# Side-chain changes in a nanobody against the YcgL domain-containing protein AXW15_07315

The target was the bacterial YcgL domain-containing protein AXW15_07315: MKICSVYLSSRKDEMYLYVDKRDKLSKVPEALLEMFGAAKLVMDIPLTAKRKLARVDVDKVVAGLEEKGYYLQMPPPKDDYMLDLHKDRPESGVR

The starting nanobody, numbered sequentially rather than by an antibody scheme, was: QVQLVESGGGMVQPGGSLRLSCAASGFKAEYITSSWVRRAPGKGPEWVSTIRPLSGTTSYADSVKGRFTISRDNAKNTLYLQMNSLKPEDTALYYCTAGFGLVSYGNVEDYAYWGQGTQVTVSS

Co-folded model of the target and the binder:
Amino acid sequence: MKICSVYLSSRKDEMYLYVDKRDKLSKVPEALLEMFGAAKLVMDIPLTAKRKLARVDVDKVVAGLEEKGYYLQMPPPKDDYMLDLHKDRPESGVR
Amino acid sequence: QVQLVESGGGMVQPGGSLRLSCAASGFKAEYITSSWVRRAPGKGPEWVSTIRPLSGTTSYADSVKGRFTISRDNAKNTLYLQMNSLKPEDTALYYCTAGFGLVSYGNVEDYAYWGQGTQVTVSS
Repeated sequence: MKICSVYLSSRKDEMYLYVDKRDKLSKVPEALLEMFGAAKLVMDIPLTAKRKLARVDVDKVVAGLEEKGYYLQMPPPKDDYMLDLHKDRPESGVR
Repeated sequence: QVQLVESGGGMVQPGGSLRLSCAASGFKAEYITSSWVRRAPGKGPEWVSTIRPLSGTTSYADSVKGRFTISRDNAKNTLYLQMNSLKPEDTALYYCTAGFGLVSYGNVEDYAYWGQGTQVTVSS
């Protein structure tokens, strides 16, 4: 079972870094850590519980961890797609 | 371990005010994007308001802009929704949510943590 630690960037709001808990930040390039700033631990997520994250997003996190040892989630664009989620999304996925 | 508990709902007359609370545990609300979402009778979920972790920047649905205010008390790990000038169409079950901004995939439950909701009823 893979446990993922999620960190919030101190420099860019809503920018998150996902890493294997065992590695902490050791596999993250130094240049990225400099841009990211002090990392704030948000939570640890067991990745065997796919219901906590969308399958597409879980697959991206897992792939990033396998390929690079980390996955960087960029903040949403300026128009904030969360604010538009109720306009055109499929009815079966509305919550 | 992660838990969100809403409170403060009730019955009010049109034009009245209510303040909803959402106590968070298992994480620091300061570090995650948090939102209020409501579900009116016979309707699907409607996004109401969001507060962002670092900046504290807030956003509101057009239907509530100028009347509702989202805020966060980091010391109490609690989110608030101040609702003023309430209208009958604001009647709904109000949920507190938290997540990493992944609600664009149609099934919000799979992407975010949710409370059980608190009922707000606005009627004459």

All structures and reported effects came from computation, not measurement.

## Contacts across the three CDRs

Changing binder Ile32 to Leu in CDR1 looked like an upgrade in silico. Isoleucine had only grazed target Tyr16, Val42 and Met43, whereas leucine packed against Val42 in a shifted pose. Its different branching probably suited this hydrophobic strand surface, and Leu32 was carried forward.

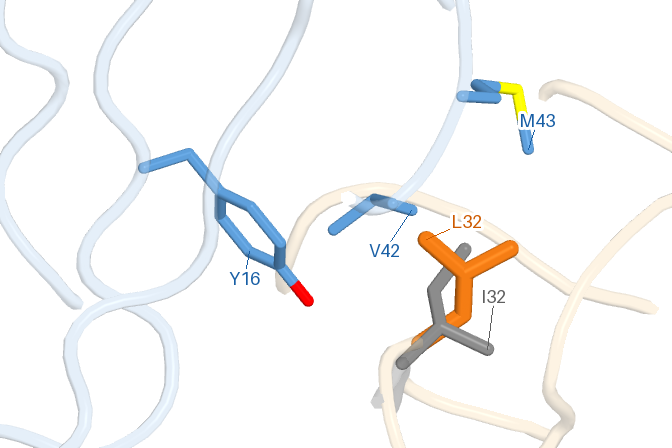
Ile32 to Leu beside target Tyr16, Val42 and Met43, with the old side chain gray, the new one orange and target residues blue. Dashes in these pictures mark polar contacts in a single prediction; the text follows the consensus of the predictions, so the two can differ.

Leu54 to Ile in CDR2 left the nanobody a weaker predicted binder. Leucine had rested on target Leu8, Ser10 and Asp13, with a backbone hydrogen bond to Asp13; isoleucine kept only Leu8. Branching nearer the backbone may have fitted this target loop poorly, and new packing on target Lys52 and Met82 in the shifted pose did not compensate.

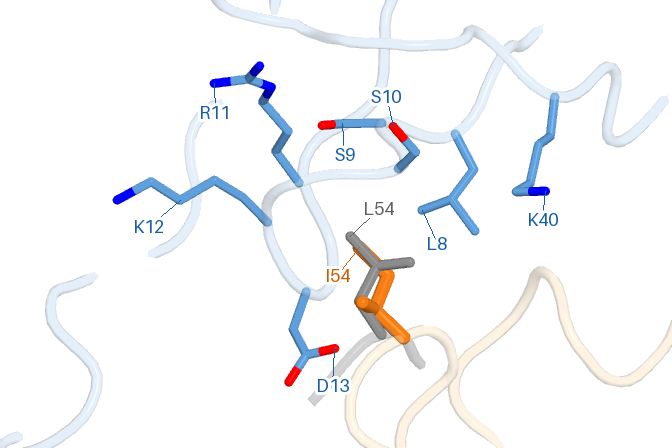
Leu54 to Ile near target Leu8, Ser10 and Asp13.

Against the best design so far, the CDR3 variant Asp110 to Pro lost heavily on predicted affinity. Aspartate had merely brushed target Ala54, and the variant could not be placed reliably, so the contacts did not explain the loss. Either the missing charge or proline's rigid backbone could have contributed.

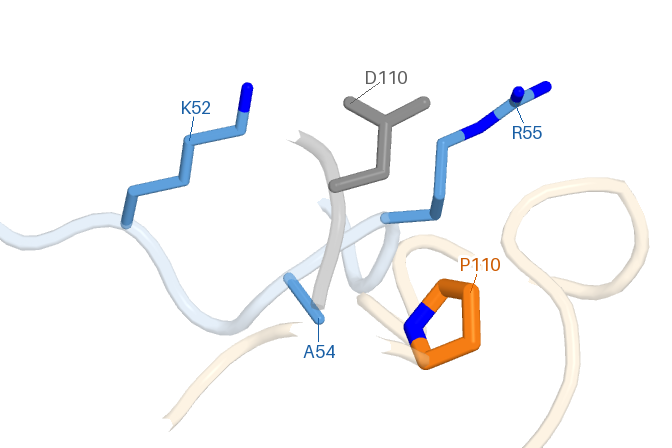
Asp110 to Pro, laid onto the earlier pose, near target Lys52, Ala54 and Arg55.

For modelled binding, Ser55 to Lys in CDR2 was detrimental. Serine had hydrogen bonded to target Asp13 through backbone and side chain, but lysine found no steady partner. The pose shifted, and binder Pro53 and Leu54 also lost Asp13, although Leu102 gained target Pro76. The aspartate seemed to prefer a short hydrogen-bond donor to a long side chain of opposite charge.

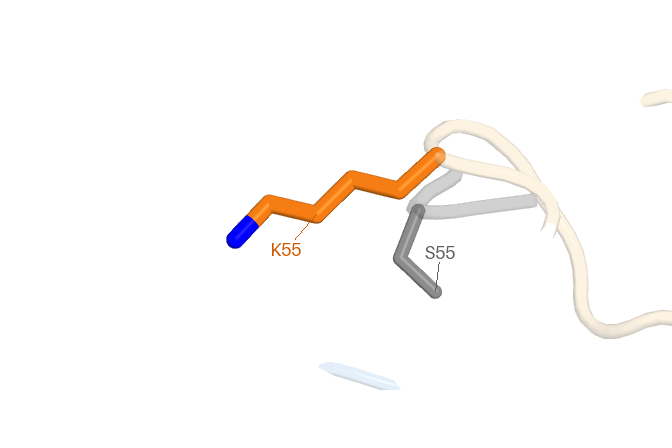
Ser55 to Lys, with the old binder laid onto the new pose and no target residue close enough to draw.

## CDR3 against the target's strands and Ala54 region

Computed affinity following binder Ala112 to Val turned out about the same. Alanine had lacked a steady contact, while valine packed on target Leu53 and Ala54. Binder Arg52 also gained a hydrogen bond to target Tyr81, but binder Phe100 lost target Ile45. These effects may have cancelled, and Ala112 stayed.

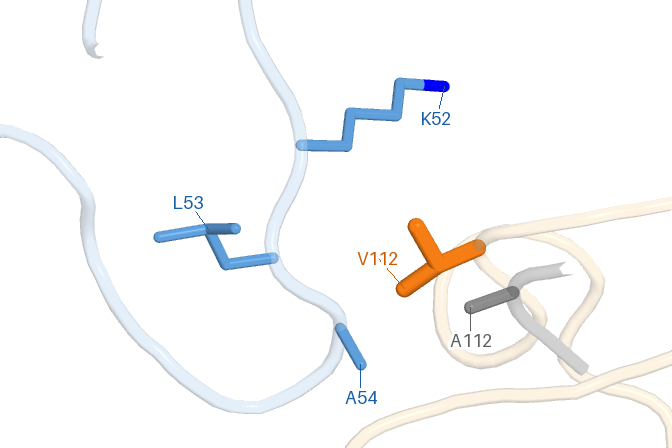
Ala112 to Val beside target Lys52, Leu53 and Ala54.

Checked in silico, binder Phe100 to Met looked like a downgrade. The ring had covered target Val6, Tyr16, Met43 and Ile45, a hydrophobic patch on the strands. In a shifted pose, methionine retained only Tyr16 and the backbone hydrogen bond to target Gln73, suggesting that a flexible chain filled the patch less well.

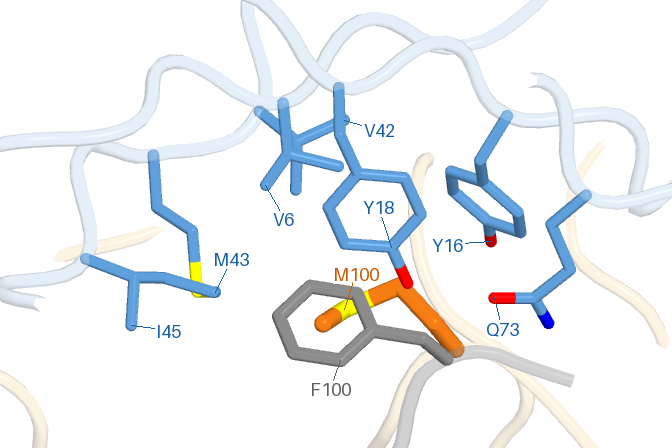
Phe100 to Met among target Val6, Tyr16, Met43, Ile45 and Gln73.

Gly99 to Thr made the nanobody a stronger predicted binder and was kept. Glycine had lightly touched target Tyr16, and threonine added only a glancing contact with target Ala54, too little to explain the gain. The pose shifted, and replacing glycine may have steadied CDR3 beside Phe100.

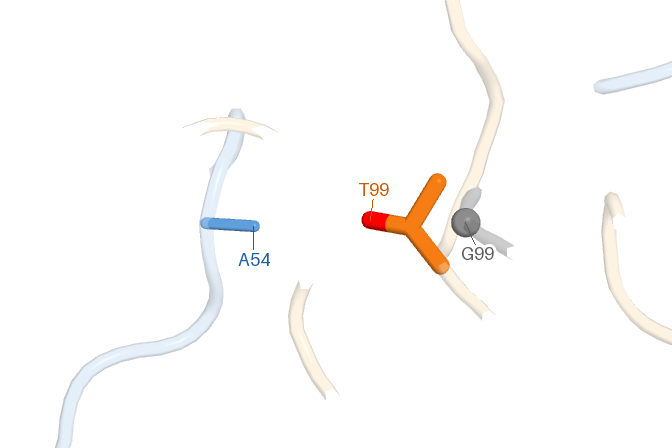
Gly99 to Thr near target Ala54.

The binder variant Asp110 to Gly fell far behind the best design so far in predicted affinity. Faint contacts with target Ala54 and Arg55 disappeared, the pose moved, and binder Leu32 lost its packing on target Tyr16. Together with the proline result, this suggested a role for negative charge near Arg55, or for aspartate in shaping the loop.

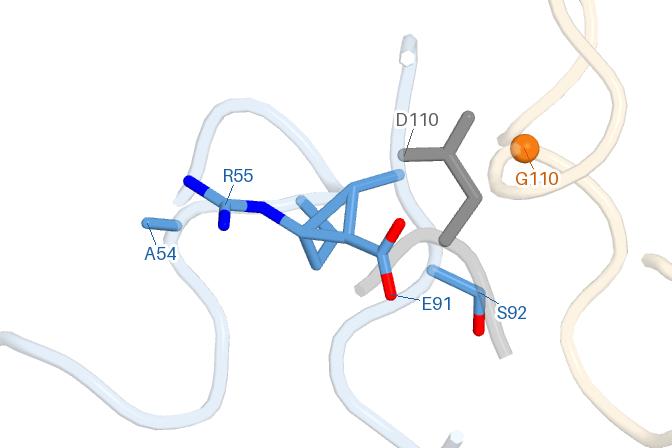
Asp110 to Gly near target Ala54, Arg55, Glu91 and Ser92.

## Binder positions around the target's strand face

As far as predicted binding went, Pro53 to Tyr in CDR2 was severely detrimental. Proline had nestled against target Leu8, Asp13 and Glu14, whereas the variant had no dependable pose. The compact ring may have set the turn that presented binder Leu54 and Ser55 to the target.

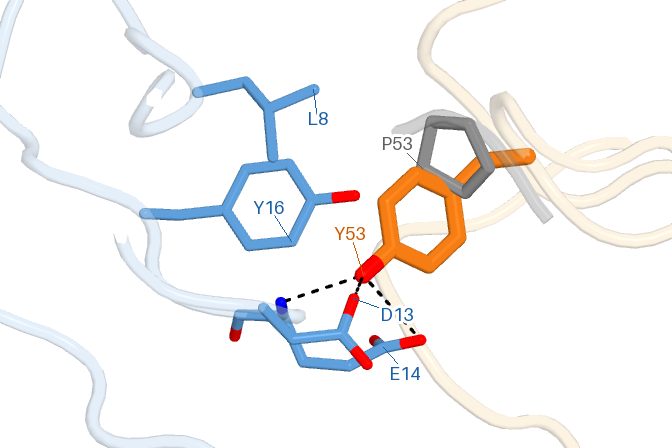
Pro53 to Tyr beside target Leu8, Asp13, Glu14 and Tyr16.

Modelled affinity following binder Phe100 to Pro turned out far lower. No reliable arrangement of the complex emerged. Proline lacks a backbone amide hydrogen and a broad aromatic ring, so it plausibly compromised both the bond to target Gln73 and the packing from target Val6 to Ile45.

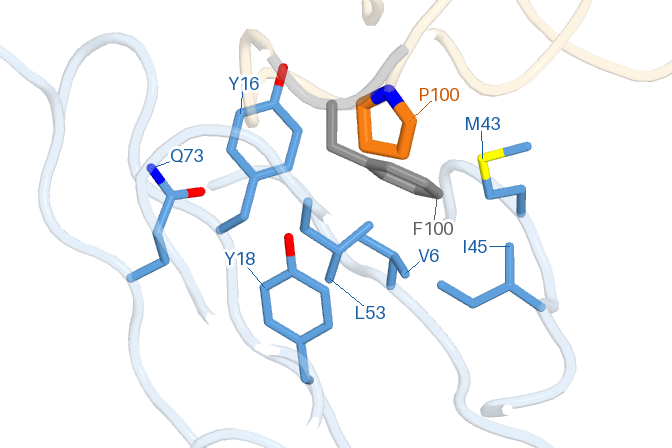
Phe100 to Pro among target Val6, Tyr16, Met43, Ile45 and Gln73.

In silico, Leu32 to Trp in CDR1 looked like a major downgrade. Leucine had packed on target Tyr16 and Val42, while the variant's placement was uncertain. With leucine also ahead of isoleucine, the site appeared sensitive to shape, and tryptophan was probably too bulky.

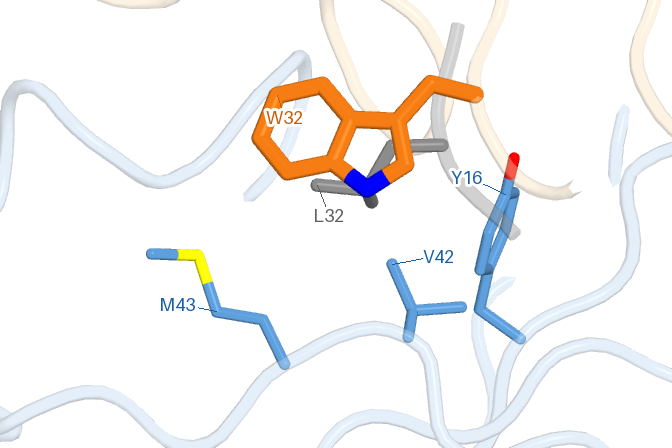
Leu32 to Trp beside target Tyr16, Val42 and Met43.

Ala29 to Val in CDR1 left the nanobody a stronger binder by prediction and was carried forward. Neither residue touched the target steadily, but binder Tyr105 gained packing on target Leu83, and binder Tyr113 on target Lys52. The benefit was presumably indirect, perhaps arising through the shape of CDR1.

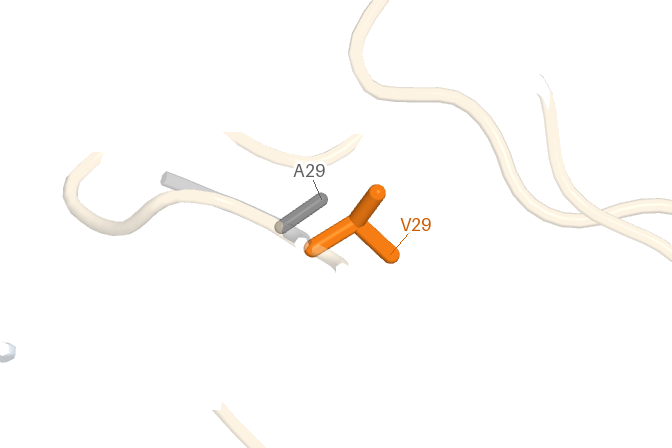
Ala29 to Val, with no target residue close enough to draw.

## The target's loops around Glu14, Arg55 and Pro76

Compared with the best design so far, the CDR1 variant Thr33 to Arg lost on computed affinity. A hydrogen bond to target Glu14 became a salt bridge, but the pose shifted, and binder Pro53, Val103 and Tyr105 lost target Leu8, Arg55 and Leu83, respectively. Accommodating the long side chain apparently cost more than the charge pair returned.

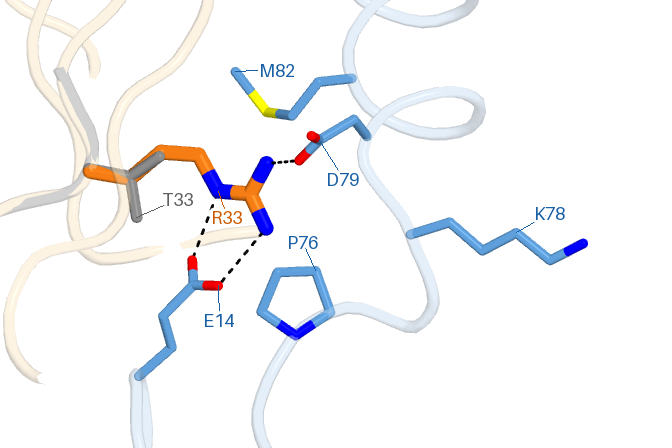
Thr33 to Arg, with the old binder laid onto the new pose, near target Glu14, Pro76 and Lys78.

For predicted binding, Val103 to Trp in CDR3 was strongly detrimental. Valine had leaned on target Arg55; tryptophan instead met target Tyr81, Met82 and Leu85, with a backbone hydrogen bond to Tyr81. Binder Tyr111 gained target Ala54, but packing on target Ile45, Lys52 and Leu83 was lost. The large ring may have drawn the loop out of a better position.

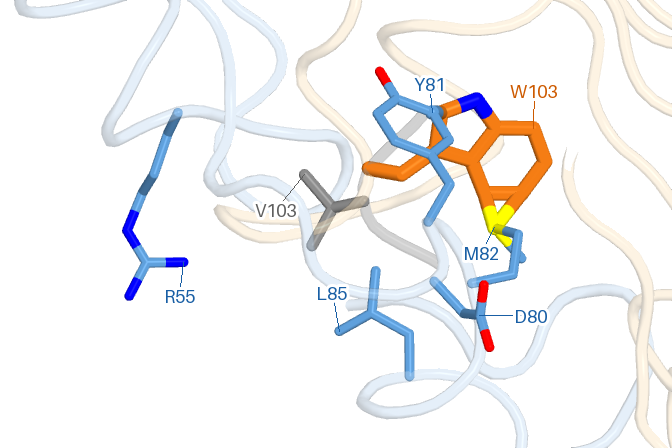
Val103 to Trp near target Arg55, Tyr81, Met82 and Leu85.

Following Gly101 to Phe, Val103 to His and Asp110 to Glu together in CDR3, predicted affinity turned out higher, and all three were kept. Phe101 traded glycine's backbone hydrogen bond to target Arg55 for packing on target Pro76. His103 left Arg55 to pack on target Pro77 and hydrogen bond to its backbone, while the longer Glu110 packed on Arg55, which aspartate had only grazed.

Aromatic rings often sit well against proline, which may have helped, but no single change could be credited. The gain came despite a shifted pose that brought binder Arg52 near the like-charged target Lys78 and parted binder Tyr105 from target Leu83.

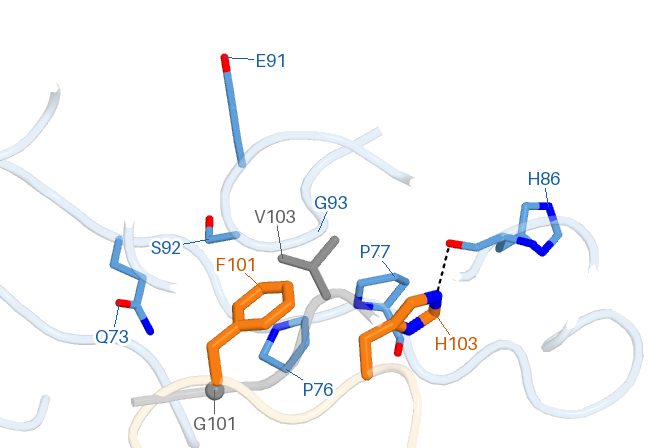
Gly101 to Phe and Val103 to His near target Gln73, Pro76 and Pro77.

## The hydrophobic patch and its rim

Checked together in silico, binder Lys28 to Asn, Phe100 to Pro and Phe101 to Gly looked like a steep downgrade. Lys28 had made no steady contact, but Phe100 had covered the target's hydrophobic patch, now including Leu53, and Phe101 had met target Pro76. No trustworthy pose remained. Pro100 was the likeliest cause, having been very damaging alone.

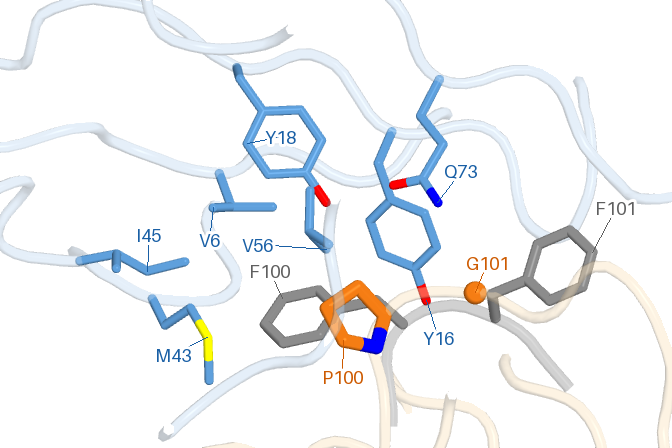
Phe100 to Pro and Phe101 to Gly near target Val6, Tyr16, Met43 and Gln73.

Ser55 to Val, Leu102 to Val and Ala112 to Glu left the nanobody a much weaker predicted binder. Val55 lost serine's hydrogen bonds to target Asp13, and in the shifted pose CDR2 gave up packing on target Ser10 and Arg11 while adding some on Leu8. Binder position 102 still only skimmed target Pro76. Glu112 went beyond alanine's light contacts, packing on target Leu53 and bonding to the Ala54 backbone. The damage resembled that of Ser55 to Lys, although the changes were not separated.

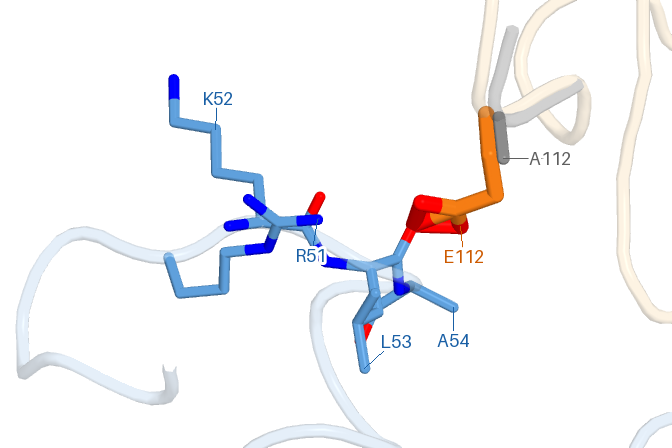
Ala112 to Glu beside target Arg51, Lys52, Leu53 and Ala54.

Against the best design so far, the binder variant combining Phe27 to Met, Leu32 to Phe and Glu110 to Gln lost badly on modelled affinity. It adopted a different pose, in which Met27 lost target Met43, Phe32 exchanged target Tyr16 for Met43 while keeping Val42, and Gln110 left target Arg55. A lost ring, added bulk and a removed charge could each have contributed.

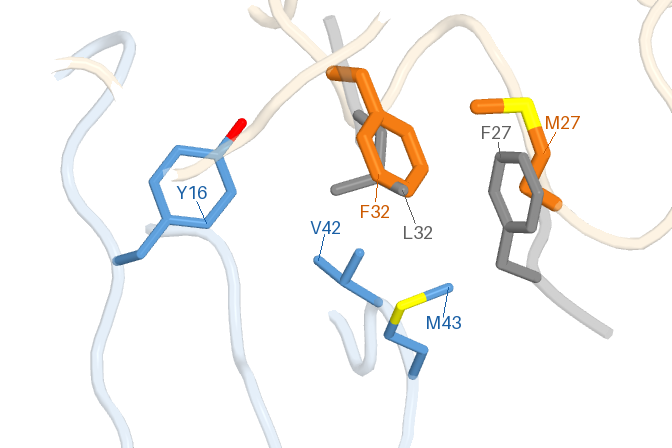
Leu32 to Phe and Phe27 to Met beside target Tyr16, Val42 and Met43.

As far as computed binding went, binder Phe100 to Leu was highly detrimental. Leucine kept target Val6, Tyr16 and the Gln73 bond and added Tyr18, but lost Met43, Ile45 and Leu53. As the pose shifted, binder Glu110 and Tyr113 released target Arg55 and Lys52. As with methionine, hydrophobicity seemed insufficient without the ring's reach.

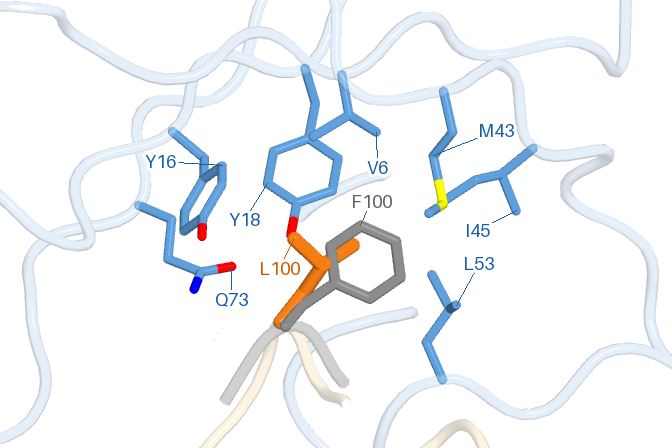
Phe100 to Leu among target Val6, Tyr16, Tyr18, Met43, Ile45 and Leu53.

## The interface as a whole

The best design overall carried Val29, Leu32, Thr99, Phe101, His103 and Glu110, and was predicted to bind far better than the start: QVQLVESGGGMVQPGGSLRLSCAASGFKVEYLTSSWVRRAPGKGPEWVSTIRPLSGTTSYADSVKGRFTISRDNAKNTLYLQMNSLKPEDTALYYCTATFFLHSYGNVEEYAYWGQGTQVTVSS

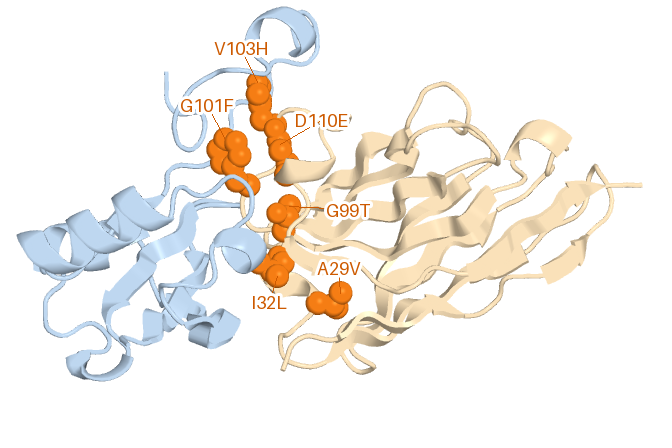
The final complex, with the target pale blue, the binder pale orange and side chains differing from the start as orange spheres.

The predictions favored close hydrophobic packing on the target's strands. Binder Phe100 spanned target Val6, Tyr16, Met43 and Ile45 and outranked every replacement tried. A medium-sized leucine suited binder position 32, with the aromatic Phe27 and Tyr31 packing alongside. At the target's Asp13 and Glu14, the preference was for small hydroxyl side chains at binder positions 33 and 55, supported by Pro53, Leu54 and a salt bridge from Arg52.

The predictions also favored, as a group, binder Phe101 and His103 against target Pro76 and Pro77 and an acidic binder residue 110 beside target Arg55, while binder Val29 and Thr99 seemed to help indirectly. They disfavored tryptophan at binder positions 32 and 103, tyrosine at 53, long basic residues at 33 and 55, and proline or glycine at 110. New contacts at the rim generally did not repay a loosened hold on the hydrophobic patch or the target's Asp13 loop.